# Minibinder variants against a LAGLIDADG homing endonuclease domain protein

A loop tryptophan near the target's N terminus marks this site, lying against both helices of an 85-residue minibinder. The target is a homing endonuclease LAGLIDADG domain-containing protein from Alphaproteobacteria. All structures and outcomes here are model predictions, untested by experiment.

Target sequence: MDTGVIFWHRADERAFFEWLERISCVESVKGEGQRGLVVRLKRRPGQDDLRQFLALAHRYGLEMSKFAKFETNANRDWFRDPKMFWYKQVFGGASSTN

Starting binder: NNNKYESLQPPGMSKISPKPYSKEERISHLKEYRKRIKKFLKYAKKNFGTEDGKWYKRKVKYHSRILKEVEKLLKKVQKELAAEQ

Predicted complex (target, then binder):
Amino acid sequence: MDTGVIFWHRADERAFFEWLERISCVESVKGEGQRGLVVRLKRRPGQDDLRQFLALAHRYGLEMSKFAKFETNANRDWFRDPKMFWYKQVFGGASSTN
Amino acid sequence: NNNKYESLQPPGMSKISPKPYSKEERISHLKEYRKRIKKFLKYAKKNFGTEDGKWYKRKVKYHSRILKEVEKLLKKVQKELAAEQ
């Protein structure tokens, strides 16, 4: 499934891609095709990089469960904090019956 | 090495596997997405004559294709849910 982002003005689309491309770990961004949004990384996201991805994805309604793979021992304290706005969207695939 | 949508999980780290949405939840999400696409298409067509008209024409072409895909997927999931009843 594509990302589901609908840009209501060309300036909105420009702002989205400009933000994404300015994230330090991002090498390139392609927004169309069978895969939808394709982001190439030149390195693993640092803490600020990950926070920017989370904020951007939240703002634009992107699927967020794929960010769970960026959890490390170093970031778990803040990244897995259930009070954070992203927690249910990133980790909430866990069933309450588990 | 520059196509990084692969898993990047370090050795020894547990992978968290998301639980799939129920078919009812998927249907609800797809119906809302369909509604947003239709609203956008209506708005975008009214803007073909503006400064950004070419941009809107390109987006109408793109989202019209996505709408067809969404409608196909919606029918598929609805059929699957009906088969479970």
């Amino acid at each position: 499934m594509d990302t589901g982002v609908i840009f209501w003005h060309r300036a909105d689309e420009r702002a989205f891609f400009e933000w994404l491309e300015r994230i330090s770990c991002v090498e390139s961004v392609k927004g169309e095709g069978q895969r939808g949004l394709v982001v190439r990384l030149k390195r693993r996201p640092g803490q600020d990089d990950l926070r920017q991805f989370l904020a951007l994805a939240h703002r634009y309604g992107l699927e967020m469960s794929k960010f769970a793979k960026f959890e490390t021992n170093a970031n778990r304290d803040w990244f897995r904090d259930p009070k954070m706005f992203w927690y249910k969207q990133v980790f909430g695939g866990a069933s309450s019956t588990n | 090495n520059n196509n990084k949508y692969e898993s990047l999980q370090p050795p020894g780290m547990s992978k968290i596997s998301p639980k799939p949405y129920s078919k009812e939840e998927r249907i609800s999400h797809l119906k809302e997405y369909r509604k947003r696409i239709k609203k956008f298409l209506k708005y975008a067509k009214k803007n073909f004559g503006t400064e950004d008209g070419k941009w809107y024409k390109r987006k109408v072409k793109y989202h019209s294709r996505i709408l067809k895909e969404v409608e196909k997927l919606l029918k598929k999931v609805q059929k699957e849910l009906a088969a479970e009843q």

Each variant is compared with the parent, the best design up to that point.

## D52S

Binder Asp52, in the loop between the helices, hydrogen-bonds to target His9 and forms a salt bridge with Arg10. Bearing D52S, the binder is predicted to bind far less strongly. No reliable pose emerges; a short, neutral serine presumably cannot replace the charge pair.

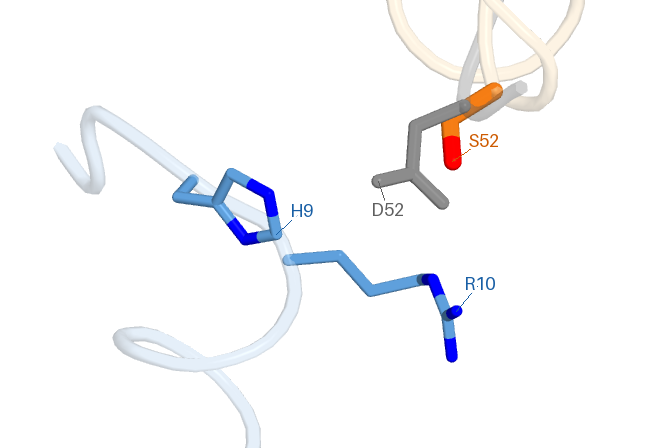
D52S overlaid on the parent's pose near target His9 and Arg10, with the old side chain gray, the new one orange and target residues blue. The close-ups each come from a single predicted structure, whose polar contacts are dashed; the text goes by what most predictions agree on, which may be fewer bonds.

## D52W+W55M

Asp52 changes along with binder Trp55, which lies against target residues Phe7 through Arg10 and hydrogen-bonds to Glu13. The computed verdict is a severely impaired binder. It cannot be placed with confidence, and losing either the acid or the broad indole ring could be responsible.

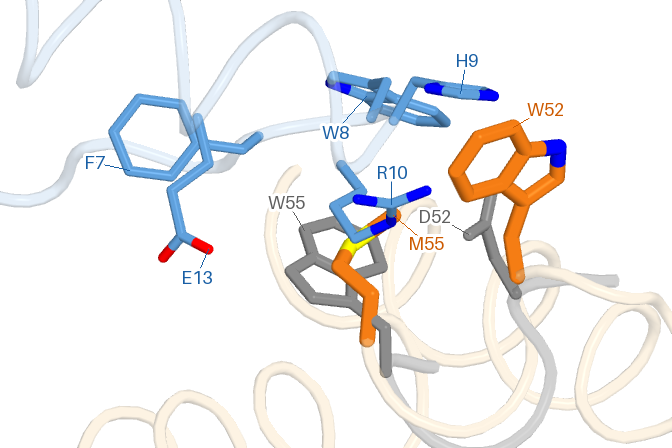
D52W+W55M on the parent's pose, with target Phe7 through Arg10 and Glu13.

## Y62Q

Binder Tyr62, in the second helix, grazes target Asp2 and Glu32. Predicted outcome: essentially no change in affinity. Gln62 makes no lasting contact, and a shifted pose brings binder Lys39 against target Trp8. The tyrosine seems to contribute little in this parent.

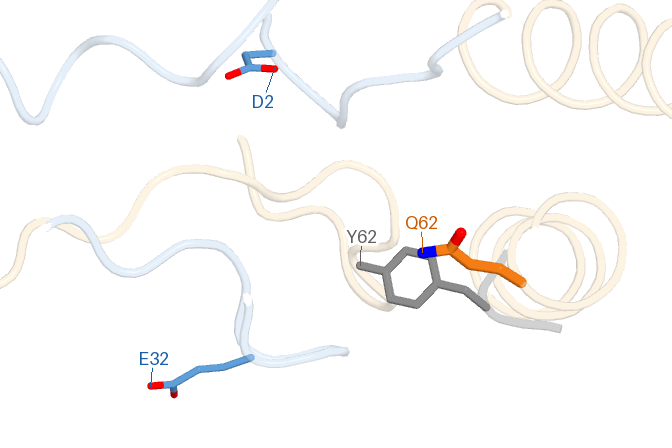
Y62Q with target Asp2 and Glu32.

## N2Q+D52Q

Binder Asn2 brushes target Arg40 and Leu41, while Asp52 pairs with target Arg10. For this variant, predicted affinity falls steeply, and the pose is uncertain. Glutamine can hydrogen-bond but carries no charge, which again suggests that the salt bridge matters, although N2Q is not tested separately.

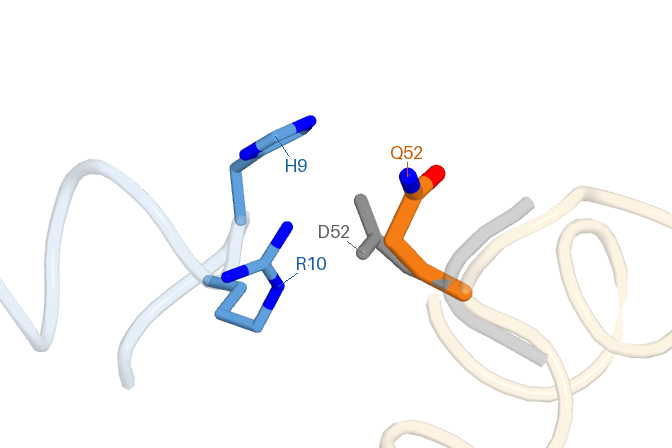
D52Q on the parent's pose, beside target His9 and Arg10.

## I37A

Binder Ile37, in the first helix, only just reaches target Ile6. I37A probably makes no difference to modelled binding. Alanine keeps the marginal contact, so the larger side chain appears dispensable. The pose shifts, moving binder Tyr33 from target Gly4 to Thr3 and Ile6.

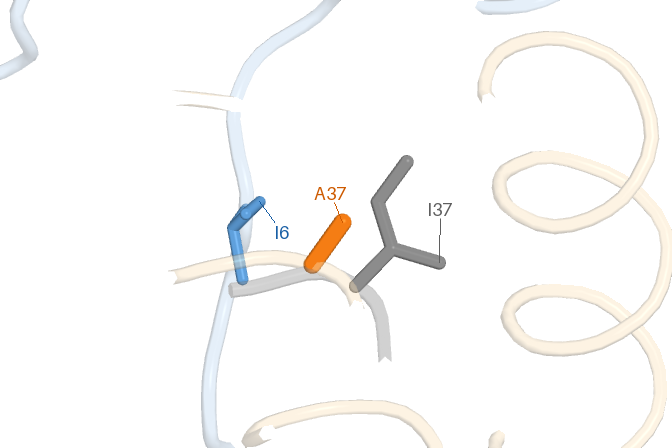
I37A beside target Ile6.

## N3Y+W55L

Binder Asn3 lightly touches target Arg40, and Trp55 spans the target's Trp8 loop. This variant is dropped, as it is predicted to bind far worse. It has no dependable pose, plausibly because leucine offers neither tryptophan's flat surface nor its hydrogen-bond donor; a contribution from N3Y cannot be excluded.

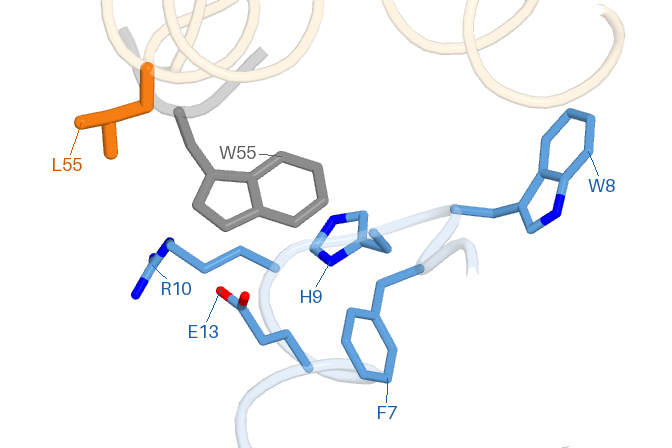
W55L on the parent's pose, with target Phe7 through Arg10 and Glu13.

## Q9H+L73P

Neither binder Gln9, in a loop, nor Leu73, in the second helix, contacts the target consistently. With both substitutions, the binder is expected to bind about as strongly as the parent. In a shifted pose, His9 grazes target Glu63 and binder Asn3 meets target Leu41. Proline usually disrupts helices, but Pro73 lies off the interface, which may explain the tolerance.

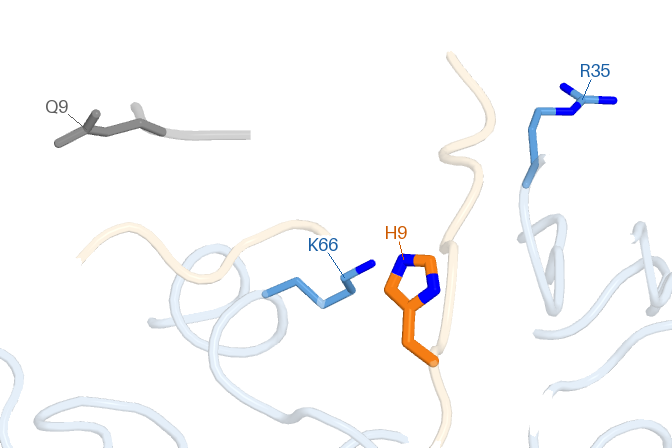
Q9H near target Arg35 and Lys66, with the parent laid onto the new pose.

## L30Y+I66K

Binder Leu30, in the first helix, has no stable target contact; Ile66, in the second, rests against target Asp2. The predicted verdict is an equivalent binder. The pose moves, leaving Tyr30 without a partner and Lys66 just reaching target Gln34, so the isoleucine's contact seems to count for little.

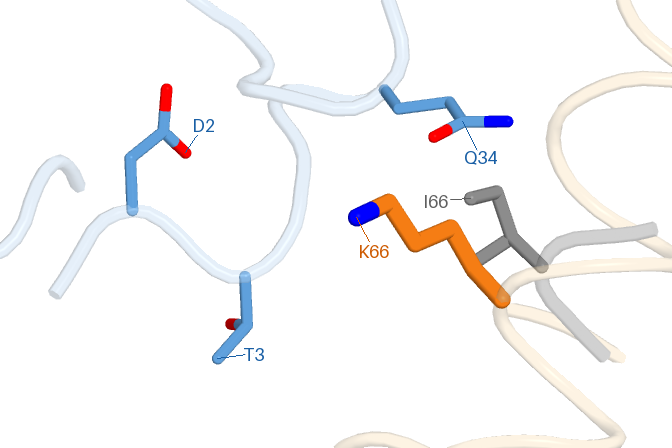
I66K with target Asp2, Thr3 and Gln34.

## I16D+P20I

Binder Ile16 and Pro20 sit in the loop before the first helix, neither steadily touching the target. Predicted outcome: a gain of affinity, making this the new parent. Ile20 rests on target Ser65, while Asp16 stays unengaged.

As the pose shifts, binder Ser7 hydrogen-bonds to the backbone of target Arg35, binder Gln9 pairs backbones with target Glu63, and binder Pro10 meets target Gly4. Removing a rigid proline and a hydrophobic loop residue may let this segment settle more closely, but neither substitution can be credited alone.

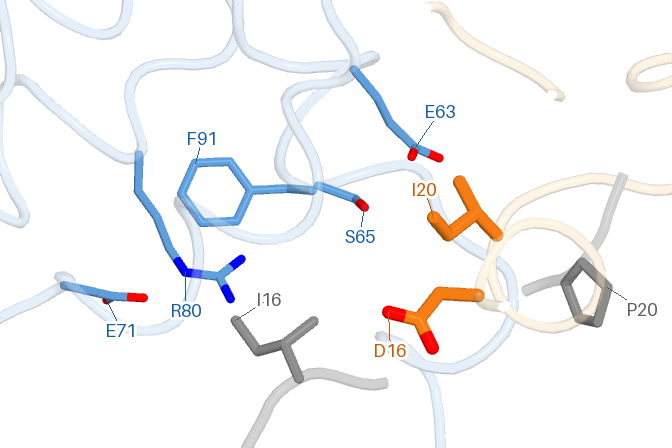
I16D+P20I with target Glu63, Ser65, Glu71, Arg80 and Phe91.

## W55N

Binder Trp55, in the second helix, covers target Phe7 through Arg10 and bonds to Glu13. For W55N, computed affinity falls far below the parent's, with no trustworthy pose. This substitution isolates the position: like methionine and leucine, asparagine probably lacks the reach to cover the loop and bond to Glu13 at once.

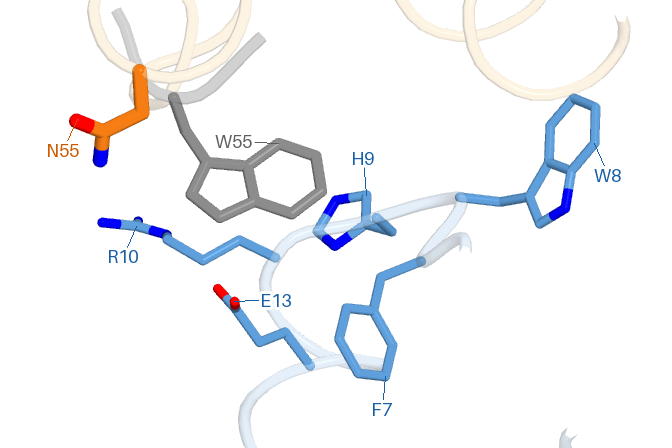
W55N on the parent's pose, with target Phe7 through Arg10 and Glu13.

## Y62Q on the I16D+P20I parent

Binder Tyr62 now lies against target Asp2 and Gly4 and hydrogen-bonds to the backbone of Thr3 and Gly4. Here Y62Q is predicted to improve binding, and it is carried forward. Gln62 only skims target Met1 and Asp2, and binder Tyr33 loses its contact with target Ile6. These losses do not explain the gain, but the same substitution evidently can fare differently in different parents.

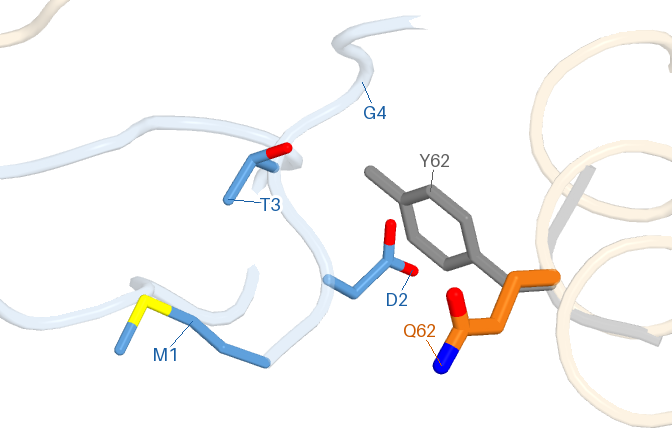
Y62Q with target Met1 through Gly4.

## Y56W

Binder Tyr56, in the second helix, hydrogen-bonds to the backbone of target Trp8. Bearing Y56W, the binder has about the same predicted strength. Trp56 trades that bond for packing against target Trp8 and His9, while binder Asp52 loses its bond to His9 and binder Trp55 its contact with Trp8. Gains and losses may cancel.

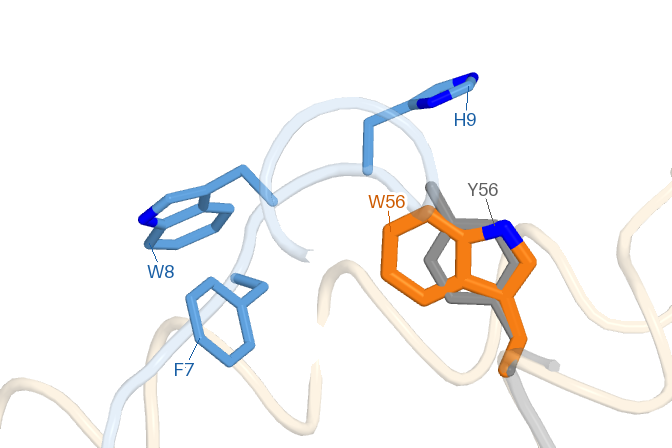
Y56W with target Phe7, Trp8 and His9.

## K4R+Y5F

Binder Lys4 pairs backbones with target Leu41, near the like charge of Arg44. Tyr5, on the binder's strand, lies against target Val38 and Arg40. The modelled verdict is an equivalent binder, so the parent stays.

Arg4 makes a backbone hydrogen bond to target Lys69. Phe5 pairs backbones with target Val39 and sits among Leu41, Phe53, Phe67 and Phe70. The strand appears to slip by one residue, perhaps giving up as much as this hydrophobic patch returns.

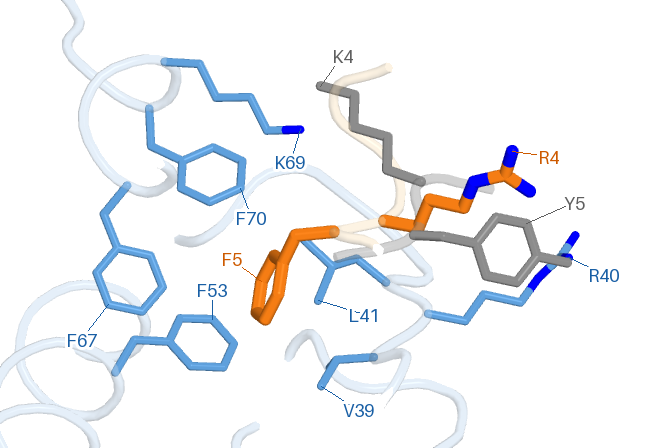
K4R+Y5F with target Val39 through Leu41, Phe53, Phe67, Lys69 and Phe70.

## Y5I+E6I

Binder Tyr5 contacts target Val38 and Arg40. Its neighbour Glu6 pairs backbones with target Val39, forms a salt bridge with Lys69 and touches Phe70. This variant is a keeper, predicted to bind better, and becomes the parent.

Ile6 retains the backbone pairing and nestles against target Leu41, Phe53, Phe67 and Phe70. Ile5 touches target Arg40 and, like binder Asn2, gains a backbone hydrogen bond to target Lys69. Binder Leu8 exchanges target Phe67 for Leu20, and binder Ser7 loses a bond to target Lys66. Isoleucine favors strands and probably covers the hydrophobic patch without the slip seen with Phe5, though the two substitutions are not separated.

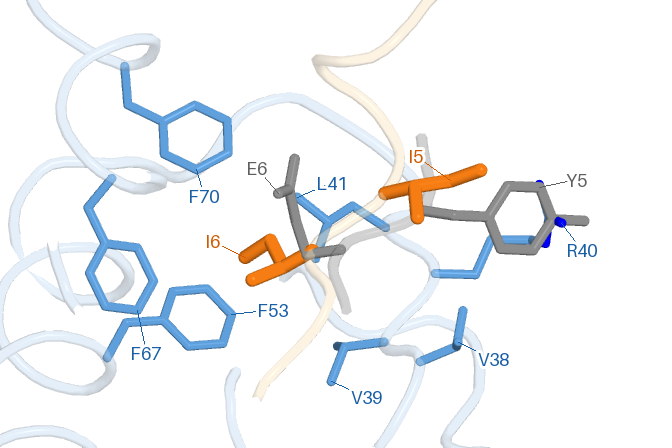
Y5I+E6I with target Val38 through Leu41, Phe53, Phe67 and Phe70.

## K39L

Binder Lys39, in the first helix, grazes target Trp8. Predicted outcome: no appreciable change in affinity. Leu39 is equally peripheral, probably too distant to profit from being hydrophobic. Binder Gln9 gains a hydrogen bond to target Lys66, and binder Tyr33 regains target Ile6, without evident benefit.

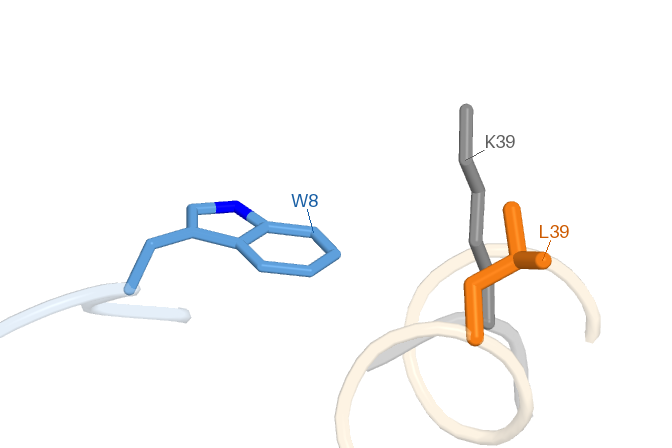
K39L beside target Trp8.

## R36M+I66M

Binder Arg36, in the first helix, leans on target Ile6, while binder Ile66 brushes target Asp2 and Gly4. For this variant, predicted affinity stays level with the parent's. Met36 reaches target Ile6 and Trp8, and Met66 skims Gly4. Binder Gln9 and Tyr33 gain the same contacts as with K39L, while binder Pro11 leaves target Glu63. Methionine probably stands in for arginine's nonpolar stem.

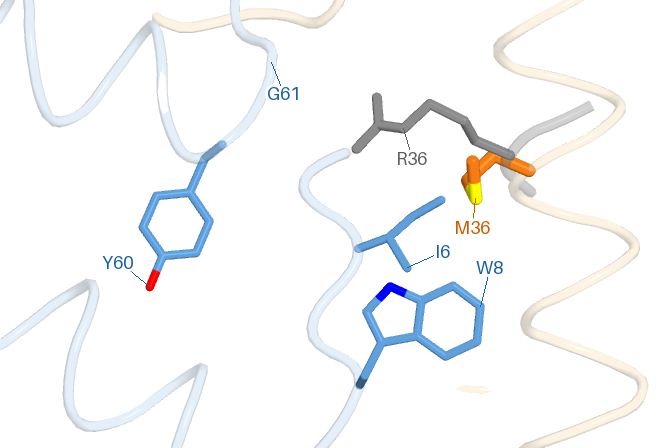
R36M with target Ile6, Trp8, Tyr60 and Gly61.

## Y5I+E6I+I16D+P20I+Y62Q

The best design overall carries these five substitutions and is predicted to bind far better than the start, with a confidently modelled interface.

Final binder: NNNKIISLQPPGMSKDSPKIYSKEERISHLKEYRKRIKKFLKYAKKNFGTEDGKWYKRKVKQHSRILKEVEKLLKKVQKELAAEQ

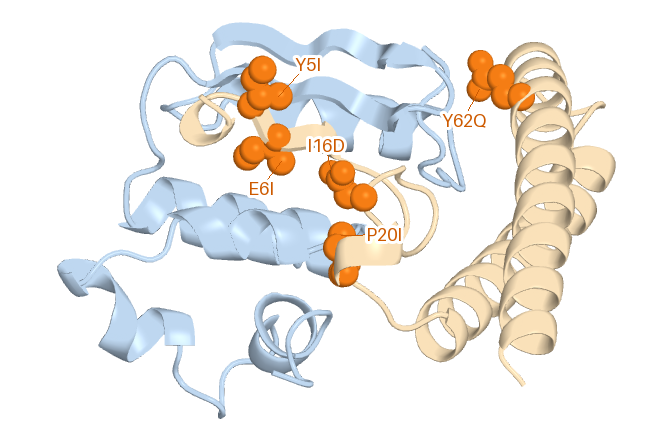
The final complex, with the target pale blue, the binder pale orange and side chains that differ from the start as orange spheres.

At the target's Trp8 loop, the predictions favor aspartate at binder position 52, facing target His9 and Arg10, and tryptophan at 55, covering the loop and bonding to target Glu13. Binder Phe40, Tyr43 and Tyr56 surround target Trp8, and binder Lys59 adds a salt bridge to Glu13.

Along target Leu37 through Leu41, they favor a backbone-paired binder strand with aliphatic side chains: Ile5 against target Arg40, Ile6 in the phenylalanine-rich patch and Leu8 against target Leu20, Leu37, Val39 and Leu62. They also favor binder Asp16 with Ile20 and, in that background, glutamine at 62.

The changes to avoid are replacements of Asp52 or Trp55, since every variant lacking either is predicted to be far worse. The substitutions tried at binder positions 36, 37, 39, 56 and 66 appear tolerated but bring no predicted gain.